Researcher: The target is an Activator of Hsp90 ATPase homologue 1/2-like C-terminal domain-containing protein from Corynebacterium callunae: MPSEFSTSTFGFIARPPADVYEAIANPEQLSRYFTTGGARGRLISGDTVTWDFADFPGAFPVQVVQATEAEKIELLWGEEGDLHTVTFEFAPIDEKTRTKLTITESLAGIWHQPA

The starting binder is a nanobody: QVQLVESGGGSVQAGGSLRLSCAASGNTLRDYNLGWFRQAPGKEREGVAALRPIFGLPYYADSVKGRFTVSLDNAKNTVYLQMNSLKPEDTALYYCAAGPPYKAGRALRPESYDYWGQGTQVTVSA

Folding the sequences together gives this model.
Amino acid sequence: MPSEFSTSTFGFIARPPADVYEAIANPEQLSRYFTTGGARGRLISGDTVTWDFADFPGAFPVQVVQATEAEKIELLWGEEGDLHTVTFEFAPIDEKTRTKLTITESLAGIWHQPA
Amino acid sequence: QVQLVESGGGSVQAGGSLRLSCAASGNTLRDYNLGWFRQAPGKEREGVAALRPIFGLPYYADSVKGRFTVSLDNAKNTVYLQMNSLKPEDTALYYCAAGPPYKAGRALRPESYDYWGQGTQVTVSA
Repeated sequence: MPSEFSTSTFGFIARPPADVYEAIANPEQLSRYFTTGGARGRLISGDTVTWDFADFPGAFPVQVVQATEAEKIELLWGEEGDLHTVTFEFAPIDEKTRTKLTITESLAGIWHQPA
Repeated sequence: QVQLVESGGGSVQAGGSLRLSCAASGNTLRDYNLGWFRQAPGKEREGVAALRPIFGLPYYADSVKGRFTVSLDNAKNTVYLQMNSLKPEDTALYYCAAGPPYKAGRALRPESYDYWGQGTQVTVSA
């Protein structure tokens, strides 16, 4: 694992995986805590959605590489030439009443760019 | 726009601990990529730790991993750097930095950050 090009963290949430997934995938819910300028488009595999941050001009495109209900979301975003991958993994705990959310961010393609 | 003020620097013996604070005004830090950098005399500024606060994603330079911890207190709009097991090599001027969330390419690179504090000095005696 590249140390300075990748990082991961996890947390435990007292909600079912489907609910935790929805809080990220649903643009109305996401905008309550993250996209302070709004978000347009549900996270659906293969789509490009738009995230906006009130403190920064302009909306920002986000490519949805994978969005598997209640299991995994993988996004590719960033400026051209500096794209990075963010992965959300939703693991059920206590008979699906709780979730272990693991979040990983890594630089897309830079670490393993062959000629 | 955001204004950043570092504090908590000082002199400490090797093996000691310090906690640096970076208080922000103007805008909430919740949406920012946050970083701590340091510069020793005669050396280039180097990334030490970074944090994407909304998801708690930390980054650390190999030289400080396991000894330093970055965190954010949203209620106080303040980012912290807890520095344990300090070494003379950690002696430097430490800077807090904030950048937009979409510029998180290399979190320990200064080019990812738009706003900078004036720095707080940390001196570690042998």

Where do they meet?

Modeller: The binder's CDR2 loop lies against target strand residues, including Thr7, Ile103 and Glu105, and aromatics such as Phe34. CDR1 and CDR3 share the target loop around Phe56, and CDR3 reaches the target's acidic Glu79 and Asp82. Numbering is sequential along each chain, without an antibody scheme. Every structure and binding effect here is computed rather than measured.

Researcher: Does Y59H strengthen the binder's hold?

Modeller: No, predicted binding stays roughly where it was, so the start remains the running best. In CDR2, histidine keeps tyrosine's contact with target Thr7 and hydrogen bond to Glu105, which may make up for reduced packing.

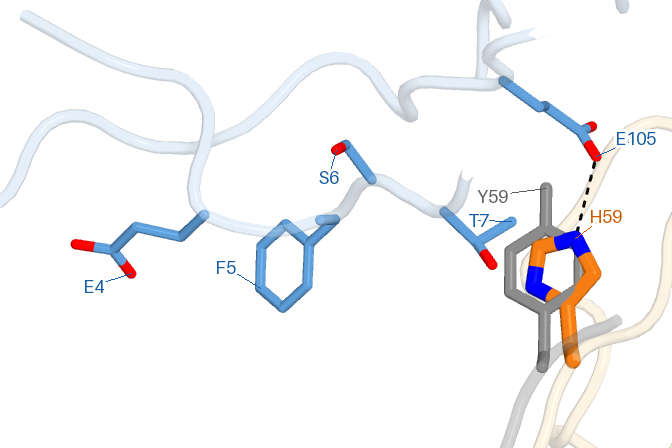
Y59H near target Thr7 and Glu105, with the old side chain gray, the new orange and target residues blue. Each close-up shows one of several predicted models, with close polar atoms joined by dashes; only those that persist from model to model count as bonds in the text.

Researcher: Does the R52W, F55Y, P100R variant retain less affinity than the running best?

Modeller: Yes, far less is predicted. The swaps remove Arg52's salt bridge to target Glu105 and add polarity where the binder's Phe55 and Pro100 met hydrophobic residues. No reliable pose emerges, and no single swap can be blamed.

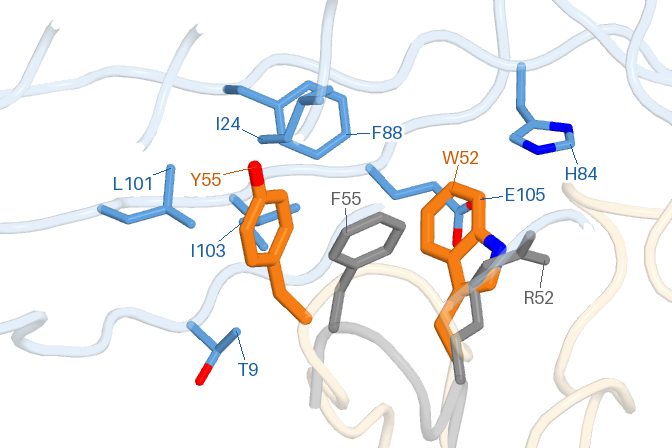
R52W and F55Y laid onto the earlier pose, near target Phe88 and Glu105.

Researcher: What do D31F and P100W do to binding?

Modeller: Nothing notable; predicted binding holds steady. In CDR1, Phe31 trades a hydrogen bond to target Thr36 for aromatic packing, while CDR3's Trp100 adds target Pro57. Gains and losses may cancel, and neither swap is kept.

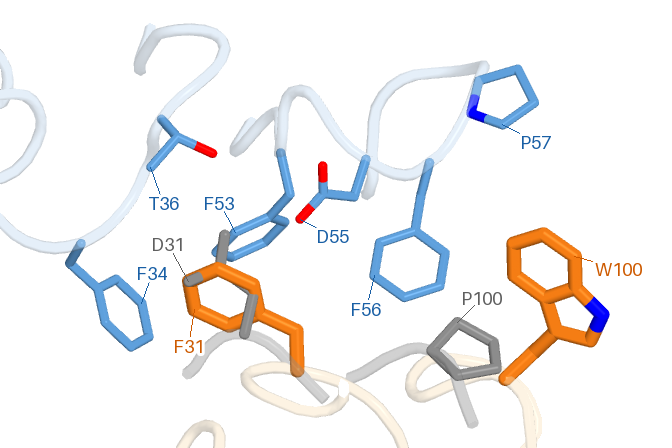
D31F and P100W near target Thr36, Phe56 and Pro57.

Researcher: Would D31E with G105R bind weaker or stronger?

Modeller: Stronger, by prediction, and both carry forward. Binder Glu31 keeps the hydrogen bond to target Thr36 and now rests against Asp55. CDR3's Arg105 adds a bond to the target's Gly81 backbone and packing against Asp82 and Leu107. A positive side chain plausibly suits this acidic loop, though either swap could be responsible.

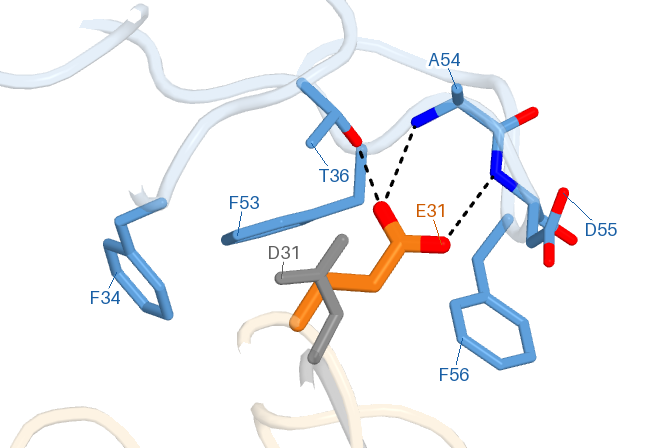
D31E near target Thr36 and Asp55.

Researcher: What is your verdict on L57Y with G99A: help, hindrance or neither?

Modeller: A large predicted hindrance. Binder Leu57 lay across the target's strands at Thr9 and Ile103, while Gly99 grazed target Phe56. Extra bulk might crowd either spot, but the variant's placement is too uncertain to tell.

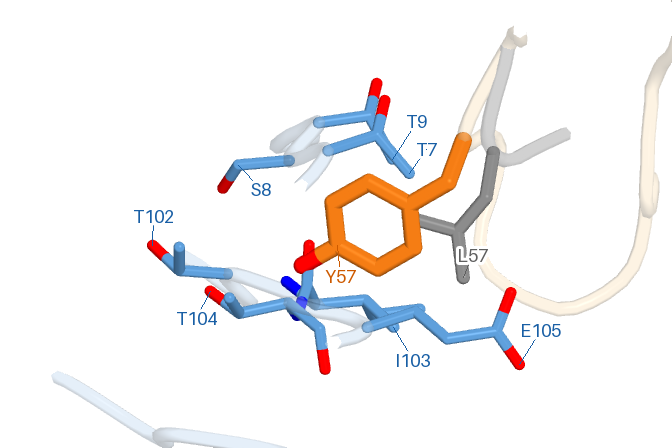
L57Y laid onto the earlier pose, near target Thr9 and Ile103.

Researcher: Does P101V disrupt the association?

Modeller: Yes, severely, in the prediction. Valine keeps this CDR3 proline's contacts with target Phe53 and Phe56, but the binder moves and its Tyr32 loses target Asp55. Proline's rigidity may support the loop in this sequence.

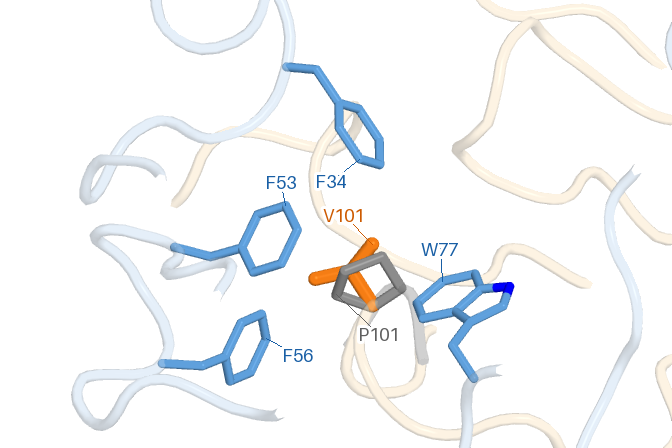
P101V near target Phe53 and Phe56.

Researcher: Does P58Q strengthen the hold?

Modeller: No, predicted binding gets weaker. This CDR2 position bonds to target Thr7 through its backbone either way. Contacts with target Tyr33, Glu79 and Asp82 disappear elsewhere, suggesting an indirect effect.

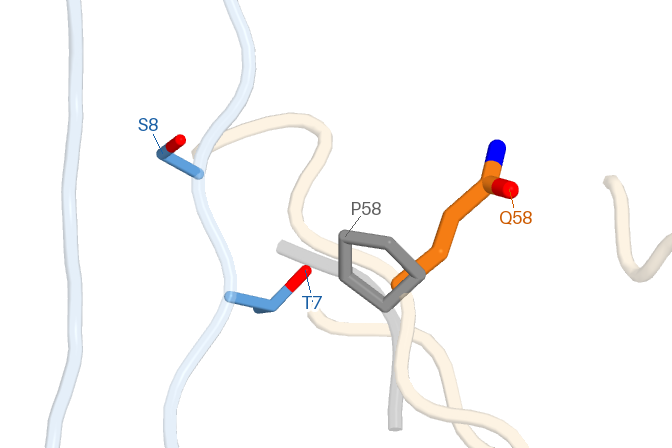
P58Q near target Thr7 and Ser8.

Researcher: Does the E31N, G99V variant retain less affinity?

Modeller: Yes, less is expected. Binder Asn31 meets target Phe56 but gives up glutamate's hydrogen bond to Thr36, and the new valine finds no lasting partner. The binder also shifts, losing CDR1 hydrogen bonds to target Asp55, which may contribute.

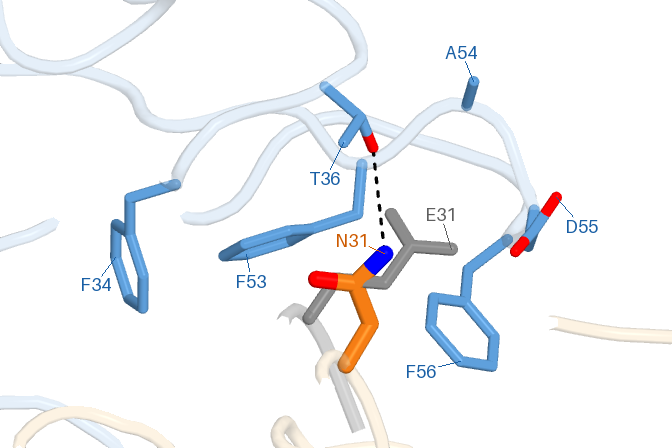
E31N near target Thr36, Asp55 and Phe56.

Researcher: What do A104S and R105G do?

Modeller: They weaken modelled binding. Binder Ser104 exchanges a backbone bond to target Asp82 for hydrogen bonds to His84 and Glu105, while glycine only brushes the surface arginine held. Loosening the grip on target Asp82 may outweigh serine's gains.

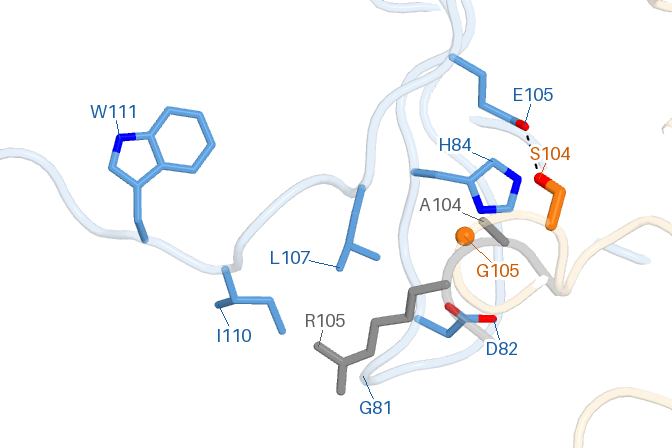
A104S and R105G near target Asp82, His84 and Glu105.

Researcher: Would N27S, L57F and R105E together bind weaker or stronger?

Modeller: Probably neither; they are predicted roughly equal and are not kept. In a shifted pose, binder Phe57 reaches the target's hydrophobic Ile13 and Leu101. That may offset the hydrogen bonds that position 27 loses to target Asp55, and position 105 to target Gly81 and Asp82.

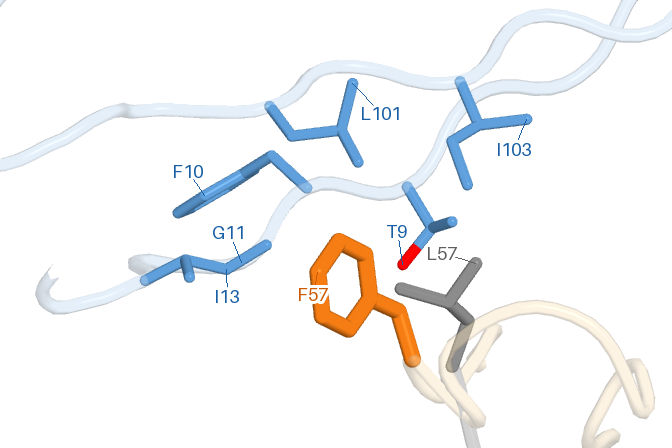
L57F near target Ile13 and Leu101, with the old binder laid onto the new pose.

Researcher: Are Y59F, R105K and R106K a help, a hindrance or neither?

Modeller: A predicted hindrance. Without a hydroxyl, binder Phe59 cannot hydrogen-bond to target Glu105. The new lysines preserve charge and links to target Asp82 and Glu79, but binder Lys103 loses its salt bridge. These polar losses may add up.

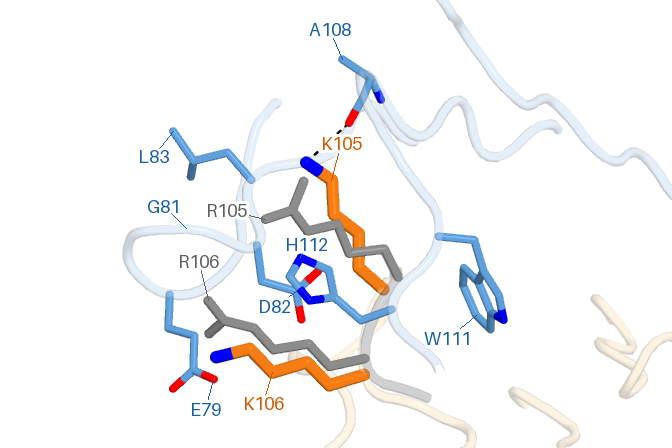
R105K and R106K near target Glu79 and Asp82.

Researcher: Does Y32F disrupt the association?

Modeller: Yes, computed binding weakens. This CDR1 ring still sits against target Asp55 and Phe56, but its hydrogen bond to Asp55 goes, as do CDR3 salt bridges to target Glu79. The hydroxyl seems useful in this pose.

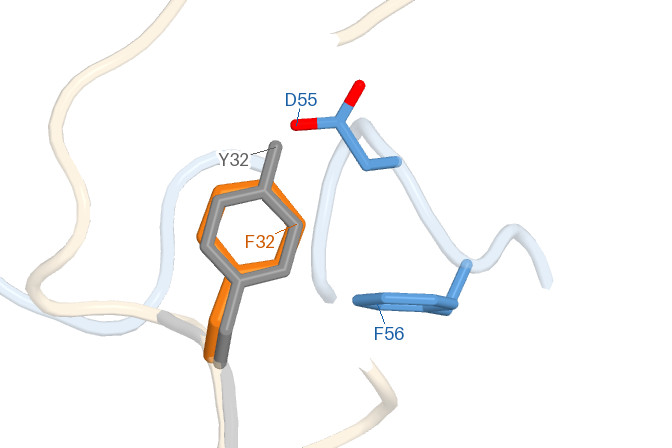
Y32F near target Asp55 and Phe56.

Researcher: Do P58Q, G99T and P101V together strengthen the hold?

Modeller: Yes, predicted binding strengthens, making this the running best. The binder repositions, and its Val101 and Ile54 gain hydrophobic contact with target Trp77. Binder Gln58 keeps the backbone bond to target Thr7, while the threonine has no stable partner. P58Q and P101V each lost alone, so context matters. Threonine may reshape CDR3, but no round tests it separately.

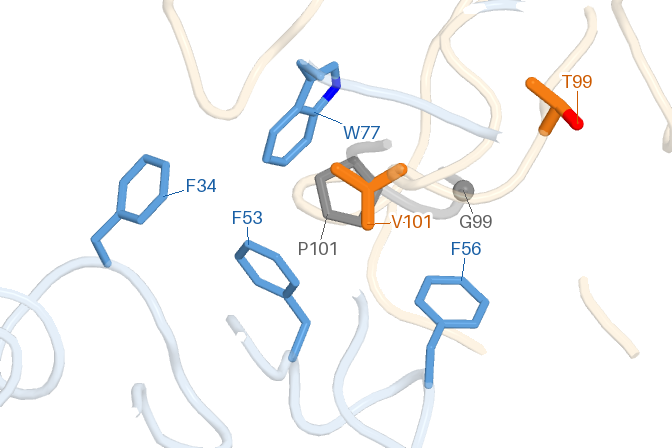
G99T and P101V near target Phe53, Phe56 and Trp77.

Researcher: Does the Y32N, F55M variant retain less affinity?

Modeller: Yes, the prediction is for less. Asparagine still touches target Phe56, and methionine occupies the same target pocket of Phe34, Trp77, Val86 and Phe88. Unchanged partners explain little, though aromatic rings may fill these spaces better.

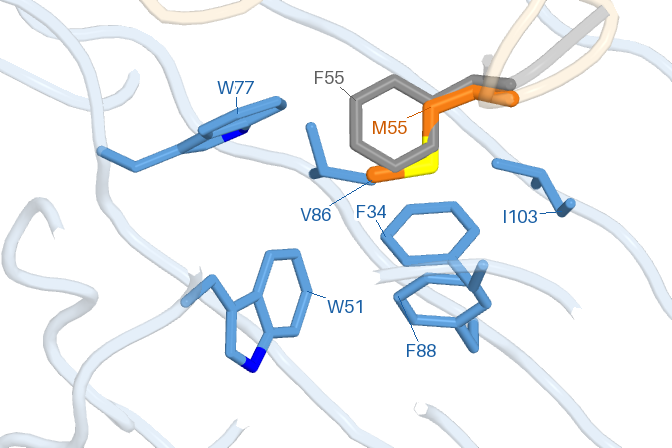
F55M near target Phe34, Trp77 and Phe88.

Researcher: What do G56K and Y59R do?

Modeller: They sharply weaken predicted binding, leaving no dependable pose. Binder Gly56 skimmed target Thr9, and binder Tyr59 bonded to target Glu105. Long, charged side chains may fit poorly where CDR2 approaches the strands.

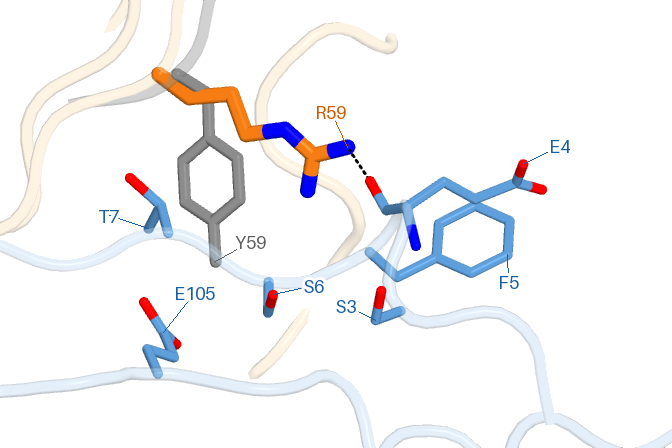
Y59R near target Ser6, Thr7 and Glu105.

Researcher: Would V101Y bind weaker or stronger?

Modeller: Weaker, as modelled. Tyrosine keeps valine's partners and adds target Phe60, so the contacts don't explain the loss. Its bulk or hydroxyl may be costly inside this aromatic cluster.

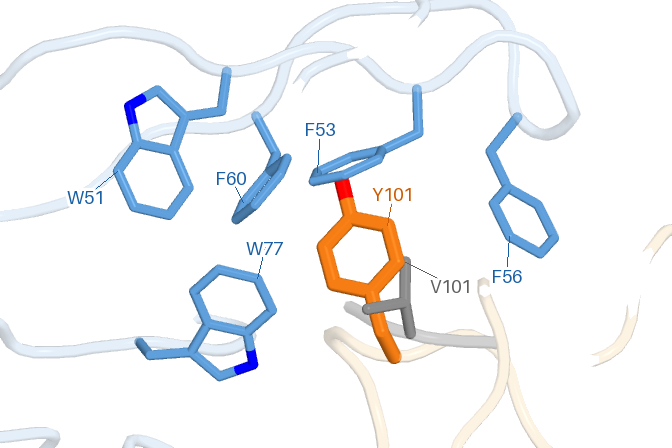
V101Y near target Phe53, Phe60 and Trp77.

Researcher: What is your verdict on R106I?

Modeller: A predicted help, and it is kept. This CDR3 arginine, no longer salt-bridged, lay against target Phe5 and Leu107; isoleucine lies against target Glu4 and Phe5. A compact hydrophobic side chain probably suits that packing role better.

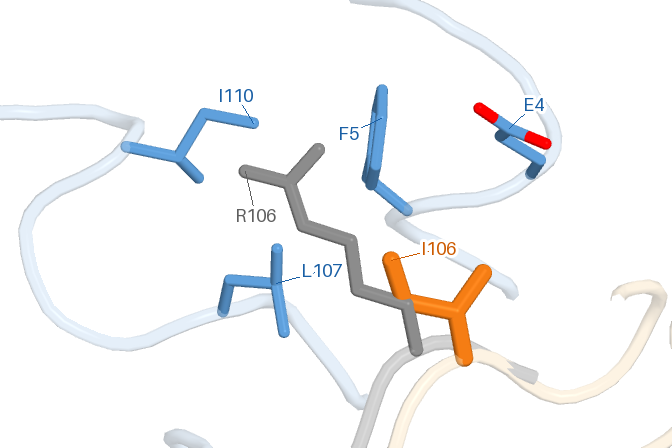
R106I near target Glu4, Phe5 and Leu107.

Researcher: Do T28K and R105F disrupt the association?

Modeller: No, they are predicted to promote it, and both are kept. CDR1's position 28 loses its backbone bond to target Asp55. The backbone at binder position 105 switches from target Asp82 and His84 to Glu105. As the pose moves, binder Ile54 gains target Phe88 and binder Arg52 gains target Ile103, so the benefit may come from better overall seating.

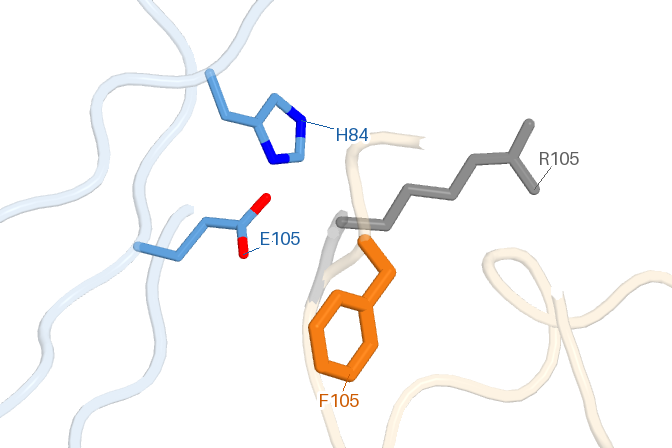
R105F near target His84 and Glu105, with the old binder laid onto the new pose.

Researcher: Which design is best overall?

Modeller: The one carrying T28K, D31E, P58Q, G99T, P101V, G105F and R106I. It is predicted to bind far better than the start, with a confidently modelled interface: QVQLVESGGGSVQAGGSLRLSCAASGNKLREYNLGWFRQAPGKEREGVAALRPIFGLQYYADSVKGRFTVSLDNAKNTVYLQMNSLKPEDTALYYCAATPVYKAFIALRPESYDYWGQGTQVTVSA

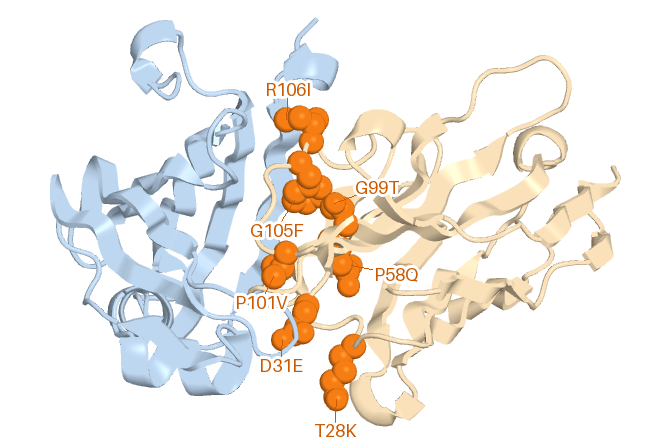
The final complex, with the target pale blue, the binder pale orange and changed side chains as orange spheres.

Researcher: What does this target want from a binder?

Modeller: The predictions favor a hydrophobic center with polar anchors. In CDR2, Ile54, aromatic Phe55 and Leu57 cover a target surface including Ile24, Phe34, Phe88 and Ile103. Binder Tyr32, Pro100, Val101 and Tyr102 engage the target's aromatic cluster around Phe53 and Phe56. Position 101 prefers valine to tyrosine, although valine beats proline only alongside other swaps. Position 106 prefers isoleucine to arginine, the only gain traced to a single swap.

For anchors, the favored design pairs binder Glu31 with target Thr36 and binder Arg52 with target Glu105, while binder positions 58 and 105 bond through their backbones. The predictions argue against removing binder Tyr32's hydroxyl and, more tentatively because those swaps came in groups, against crowding CDR2 with larger polar or charged side chains. They also favor judging swaps in combination, since extra contacts do not guarantee a gain, and a swap that loses alone can belong to a better design.